# Side-chain substitutions in a nanobody against a Streptomyces cobalamin-dependent protein

The site considered here, on a cobalamin-dependent protein from Streptomyces, consists mainly of a short helix and its flanking loops. It mixes leucines, prolines and small residues with a few charged side chains, so a binder must cover nonpolar surface without stranding the polar groups beside it.

Target sequence: MNDSVVIAVHPDHRATEPVGPVGTPAAAAGPVVLACVPGEQHSLALEALHAGLVELGLPTRMFGAAVPTEALTAAVRRLGPKAVLLWAQTRSTADLPLARHVADTRWGVKGARGHPAVLLGGPGWAGRPVRGMLRPPGLRDALGTLSALYDPLAPVTRS

Starting nanobody sequence: QVQLQESGGGLVQAGGSLRLSCAASGTTFSENNMGWYRQAPGKERELVAGISLVGATKYADSVKSRFTISRDNAKNTVYLQMNSLKPEDTAVYYCAARHYLDRDRLYWGQGTQVTVSS

Modelled complex:
Amino acid sequence: MNDSVVIAVHPDHRATEPVGPVGTPAAAAGPVVLACVPGEQHSLALEALHAGLVELGLPTRMFGAAVPTEALTAAVRRLGPKAVLLWAQTRSTADLPLARHVADTRWGVKGARGHPAVLLGGPGWAGRPVRGMLRPPGLRDALGTLSALYDPLAPVTRS
Amino acid sequence: QVQLQESGGGLVQAGGSLRLSCAASGTTFSENNMGWYRQAPGKERELVAGISLVGATKYADSVKSRFTISRDNAKNTVYLQMNSLKPEDTAVYYCAARHYLDRDRLYWGQGTQVTVSS
């Protein structure tokens, strides 16, 4: 019986750990973190995005629904992501203060602190001020934006 | 619309250095992925270095460790520091930009000539 170990993996622990494929390669650039905002239970679009990123071979970490703010922020500091995409399906879940807090998160040592790009995914963010953050209009655009973080420009196909 | 203006090209001896600059206008610079391409006579234009809107970089194998791309969002400018130049680096160098919402359009500067003599 491993109840204490299972409990350590339960809501608080699971909230801080990504779901799905794990393990960012040690030599890879920082991962893309995907999360639903707290209170957001519609994760299917985020799961589709995650599958697309994995198919492209991009380092990704997907968190489950309802990740508490403190847990998300701690994970961002631990993982050092290039980008965090926050999914909100409805206006009522589109937590702009959380998005701003994530955007202001820093990690690393003096003179070399990193910070993530924050992408606001899903219809819940419509009509919200997004200064300093990115709002791709759909999943295809989100995938393209995130992919470009690792391959900024395609080879020239015409002059 | 979007305008990209390169500067810093010229004639340099092999082993020397140059720094190219590209000033951008007509777009929100921080929302663009930026890069440098080059084209030698009779050859196709090729990517030399790219830098994403979050500062992640990618280099052509032929210039790795010798060239460094960087960006300064406050100055709307992307740079290419070119060290240990070789005659085969001789080309017209073009600045390029692509906005994260416009995957189908790559904007180009007019180019700056770099000539490396032996």

All structures and binding effects described here were computed, not measured. Residues are numbered sequentially along each chain rather than by an antibody convention.

In the starting complex, the binder's CDR2 lay against target L149, and its K58 formed a salt bridge with target D151. CDR3 reached target L134, D141 and T145, while framework L47 met target L153. Each design was made from the running best and compared with it.

## Y100I/R103K

The Y100I/R103K substitutions in CDR3 raised predicted affinity, and this design became the running best. Binder Y100 had contacted target L134 and T145 and hydrogen-bonded to the R135 backbone. I100 gave up that bond but added target A148 and L149, nonpolar neighbours suited to a branched hydrocarbon. K103 had no persistent contact, whereas R103 had formed a salt bridge with target D141.

Elsewhere, binder E31 and L101 gained contact with target L134 and binder N33 bonded to the A148 backbone, while binder L53 left L134 and R98 left L153. Better nonpolar fit may have outweighed the lost polar bonds, but neither substitution was tested alone.

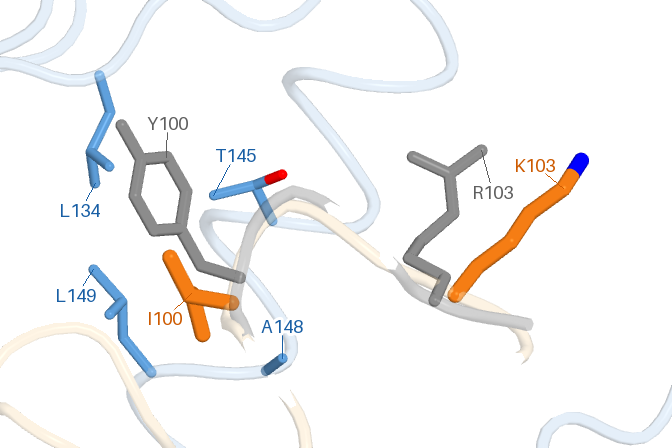
Y100I/R103K near target L134, T145, A148 and L149, with the old binder laid onto the new pose (old side chains gray, new orange, target residues blue). These views use one predicted model apiece and draw its polar contacts as dashes; the description keeps to bonds found in a majority of the models.

## G55I/K58N

The G55I/K58N design, altered in CDR2, looked like a large step backward in the model. No reliable binding arrangement emerged. Binder G55 had made no lasting contact, whereas K58 had paired with target D151 and touched P152. Asparagine is shorter and neutral, so losing the salt bridge is a plausible cause, although isoleucine may also have restricted the loop at the former glycine.

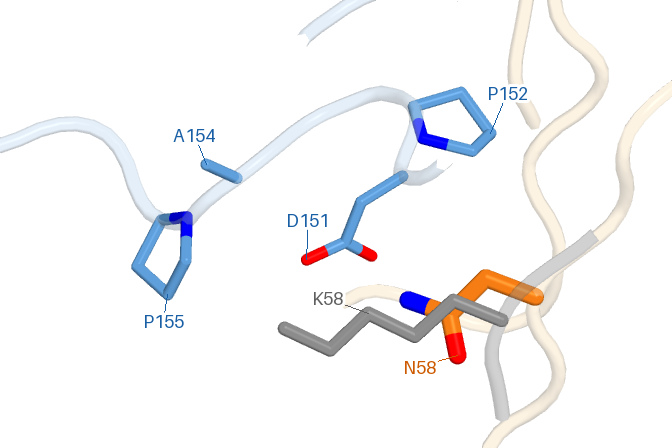
K58N with target D151, P152, A154 and P155.

## S52L/A56I

Predicted affinity for the CDR2 variant S52L/A56I fell sharply, and the model could not place it on the target with confidence. Binder S52 had hydrogen-bonded to the backbone of target L149 while lying against L149 and P152, and binder A56 had touched target Y150. Enlarging both and removing the hydroxyl may have prevented a close approach, but the two effects could not be separated.

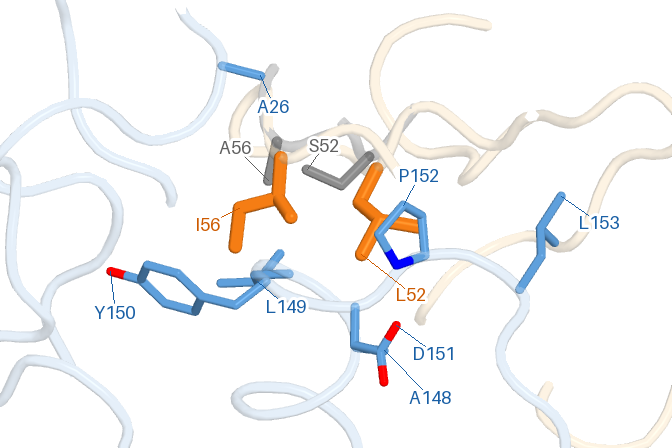
S52L/A56I laid onto the earlier design's pose, with target residues including L149, Y150 and P152.

## K103H

According to the model, K103H in CDR3 probably enhanced recognition of the target, and it was carried forward. Where lysine had found no stable partner, H103 hydrogen-bonded to both the side chain and backbone of target D141 and lay against G144 and T145. The backbone of binder I100 also gained a hydrogen bond to T145. A compact ring able to donate and accept hydrogen bonds appeared to suit the helix surface left open by glycine better than a flexible amine did.

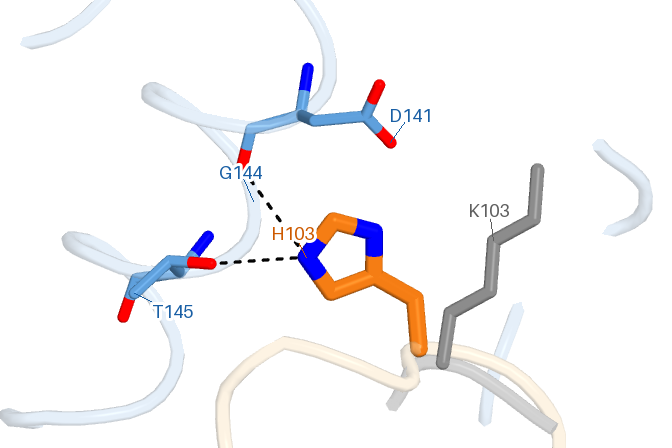
K103H with target D141, G144 and T145.

## N33Q/L106I

The N33Q/L106I substitutions weakened predicted binding. In CDR1, Q33 kept the asparagine's hydrogen bond to the target A148 backbone and its contacts with P152 and L153, and added a bond to the L153 backbone. In CDR3, I106 lost the leucine's glancing contact with target L153. These changes did not readily explain the decline, and an added hydrogen bond evidently did not guarantee a better design.

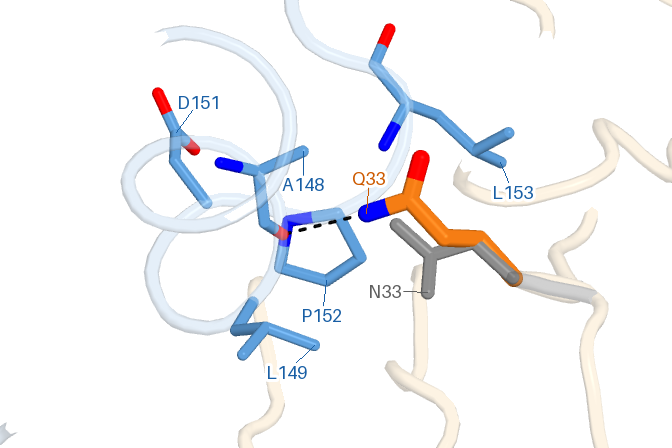
N33Q with target A148, L149, D151, P152 and L153.

## I100F

The CDR3 design I100F looked like a major setback in the predictions. The binder shifted, and F100 touched target P136 in place of L134, T145, A148 and L149. Binder N33 lost its bond to the A148 backbone, and E31 and L47 lost their contacts, although Y37, L53 and V54 found new ones. Like the original tyrosine, phenylalanine did not reach A148 or L149, suggesting that an aromatic ring fits this patch less well than isoleucine.

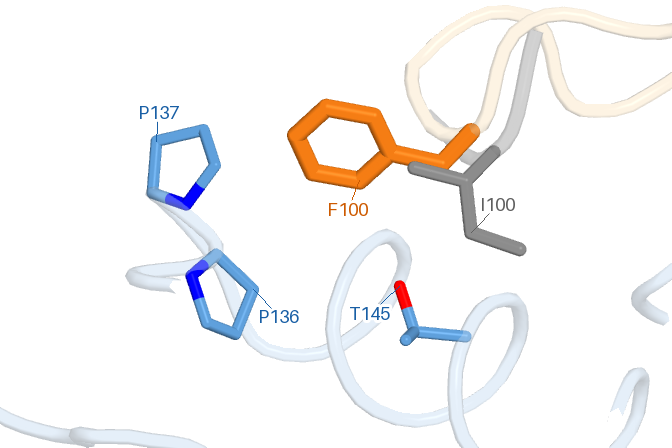
I100F near target P136, P137 and T145, with the old binder laid onto the new pose.

## V54R

Predicted affinity for the CDR2 variant V54R dropped steeply. Valine had rested against target K82 and L149. Arginine instead reached target H115 and A117, hydrogen-bonding to H115 and the P116 backbone, while binder H103 lost a bond to target D141. The new bonds apparently did not compensate for leaving L149, and a positive charge near K82 may have added to the cost.

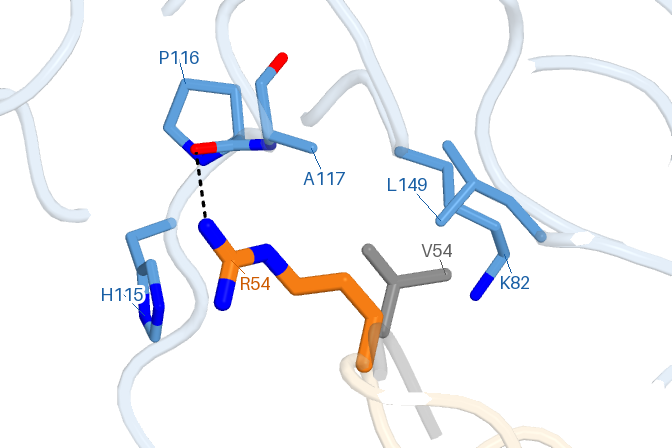
V54R with target K82, H115, P116, A117 and L149.

## S52T/L101R

In the model, S52T/L101R probably impaired recognition severely. In CDR2, T52 preserved the serine's contacts, including the bond to the target L149 backbone. In CDR3, R101 kept target L134 but lost R135 and P136. The K58 salt bridge, the I100 backbone bond and the N33 contact with target P152 also disappeared, although binder Y37 bonded to the A154 backbone. Either a charge near target R135 or threonine's extra methyl group could have unsettled the interface.

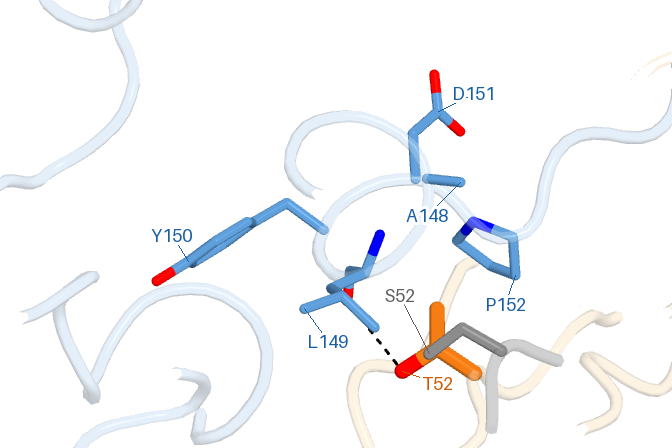
S52T with target A148, L149, Y150, D151 and P152.

## S52A

The S52A substitution greatly reduced predicted affinity. Alanine still touched target L149 and P152 but could not hydrogen-bond to the L149 backbone. New contacts from binder R98 to target L153 and from binder L101 to T145 did not offset the loss. Because only the hydroxyl was removed, its bond appeared to be an important anchor for CDR2.

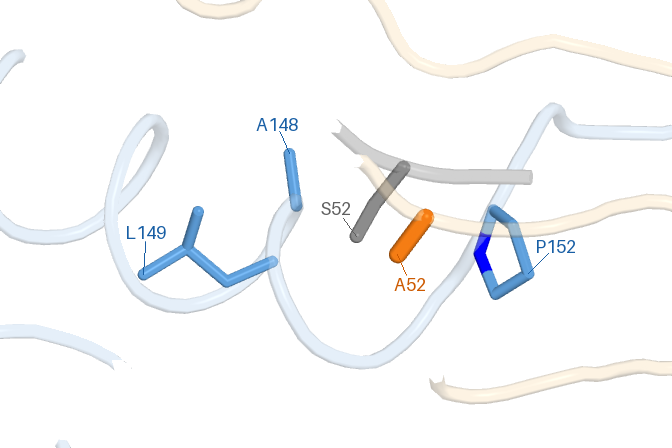
S52A with target A148, L149 and P152.

## K58R

The K58R design looked essentially neutral in the model and was not retained. Arginine preserved the salt bridge to target D151 and the contact with P152, and also reached A154. Either long, positive side chain seemed able to serve this CDR2 position.

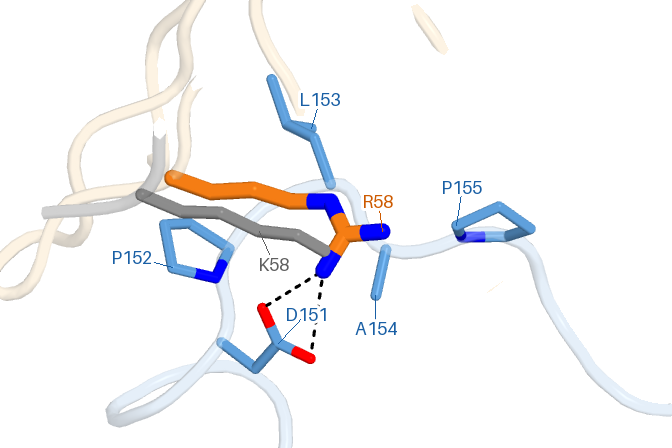
K58R with target D151, P152, L153, A154 and P155.

## G55F

Predicted affinity for G55F stayed about the same, so glycine was kept. Neither residue engaged the target consistently. This tolerance of bulk in CDR2 made K58N the likelier cause of the G55I/K58N decline, although β-branched isoleucine need not behave like phenylalanine.

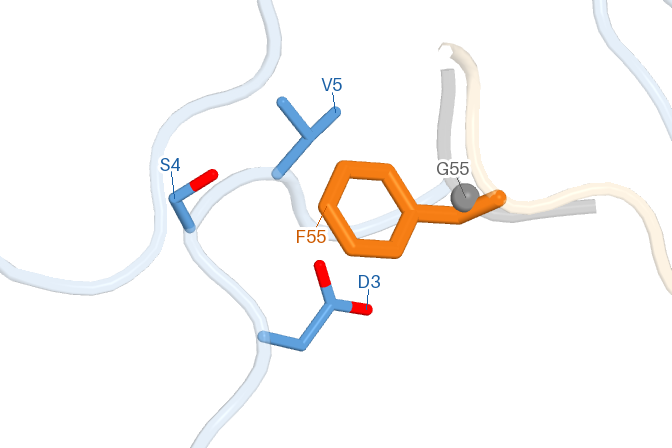
G55F with target D3, S4 and V5.

## M34F

By the model's account, M34F in CDR1 probably left recognition intact, and the running best was unchanged. Both side chains only grazed target L153. Binder R98 gained contact with L153 without evident benefit, and position 34 appeared peripheral to the interface.

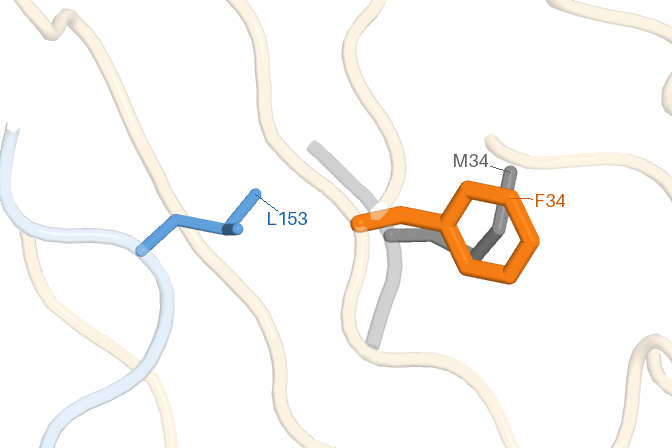
M34F with target L153.

## D104S/L106F

The D104S/L106F substitutions in CDR3 lowered predicted affinity. Position 104 had no persistent target contact before or after, and F106 lost the leucine's faint contact with target L153. However, binder H103 lost its hydrogen bonds to target D141, and binder E31 left L134. One or both replaced residues may therefore have helped to shape the loop that presents H103.

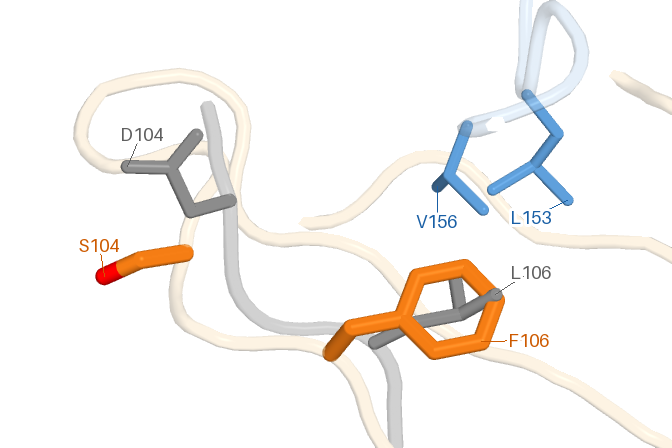
D104S/L106F with target L153 and V156.

## A56P

The CDR2 design A56P looked like an improvement in the model and became the running best. Proline kept the alanine's contact with target Y150 and added one with K82. Its ring offers more nonpolar surface and restricts the backbone, so it may have both filled space and held CDR2 in a suitable conformation.

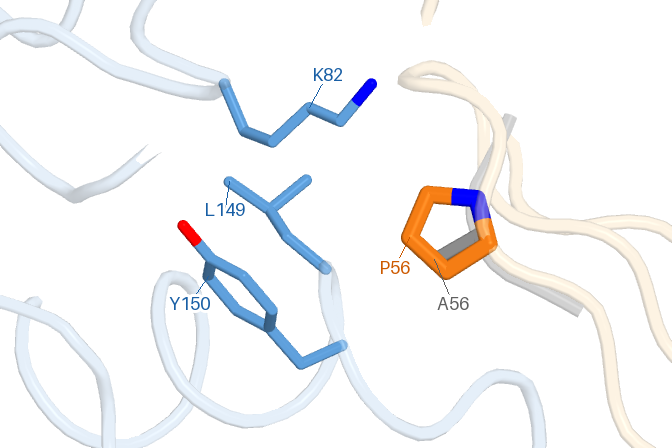
A56P with target K82, L149 and Y150.

## I100V/L101F

Predicted affinity for the CDR3 variant I100V/L101F went down substantially. V100 kept its contact and backbone bond with target T145 but no longer reached L134, A148 or L149. F101 retained target R135 and P136 while exchanging L134 for P137. Binder L47 also left target L153, and H103 lost a bond to D141. Uncovering L134 and the helix probably contributed, although neither substitution could be held responsible alone.

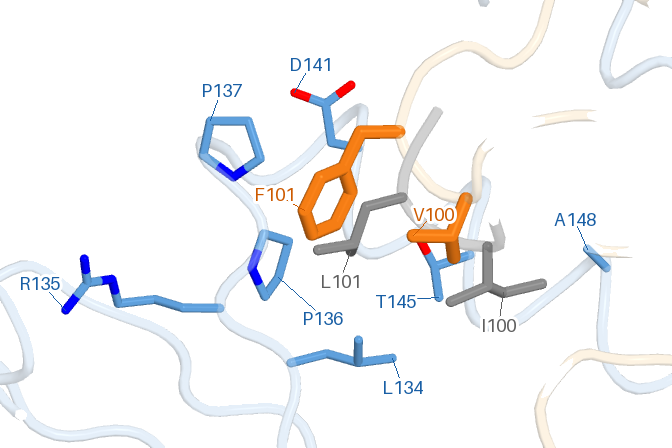
I100V/L101F with target residues including L134, P136, P137, T145 and A148.

## E31L

According to the model, E31L in CDR1 probably impaired recognition, and it was not kept. Both side chains contacted target L134, so the contacts did not explain the decline. A nonpolar neighbour was not, by itself, sufficient reason to remove a charge.

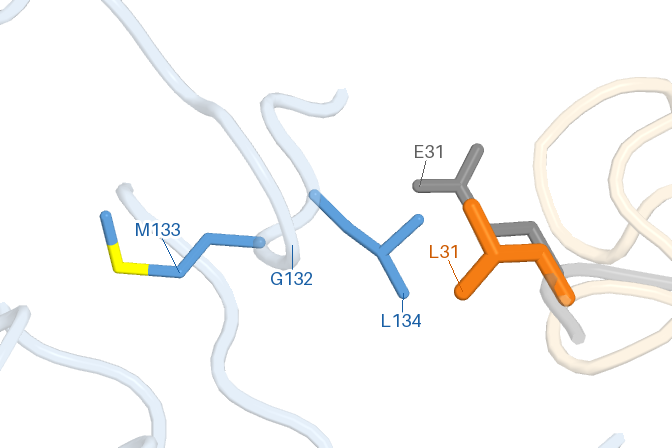
E31L with target G132, M133 and L134.

## Overall best design

The best design carried A56P, Y100I and R103H, the last reached by way of lysine. Its predicted binding was far better than that of the starting nanobody, and its interface was modelled with confidence.

Final nanobody sequence: QVQLQESGGGLVQAGGSLRLSCAASGTTFSENNMGWYRQAPGKERELVAGISLVGPTKYADSVKSRFTISRDNAKNTVYLQMNSLKPEDTAVYYCAARHILDHDRLYWGQGTQVTVSS

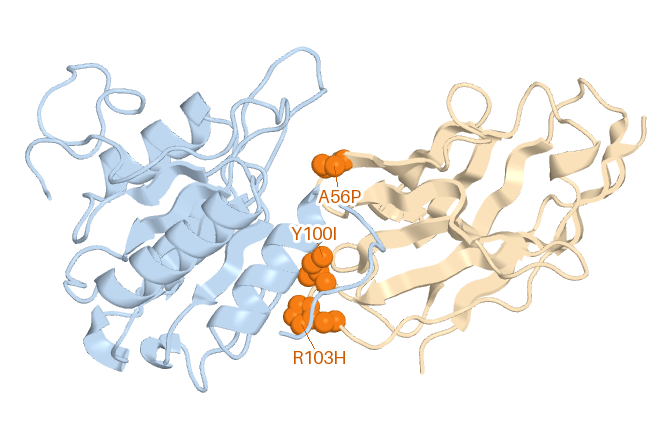
The final complex, with the target in pale blue, the binder in pale orange and side chains that differ from the start as orange spheres.

## What the predictions favored at this site

The predictions favored aliphatic coverage of target L134, T145, A148 and L149, supplied by isoleucine at binder position 100 and leucine at 101. Beside these, histidine at 103 lay against the helix and hydrogen-bonded to target D141. In CDR2, they favored a small hydroxyl side chain at 52 for the L149 backbone, a compact nonpolar residue at 54, proline at 56 against K82 and Y150, and lysine or arginine at 58 for D151. Binder E31, N33, D104 and L106 were best left unchanged, though the last three were altered only alongside another substitution.

Changes to avoid included an aromatic ring at 100, arginine at 54 and removal of the hydroxyl at 52. Paired substitutions that replaced L101 or neutralized position 58 also fared badly, while added bulk at 34 or 55 brought no predicted benefit. Overall, the model favored close-fitting side chains that preserved the hydrogen bonds to the target helix over larger ones reaching for new partners.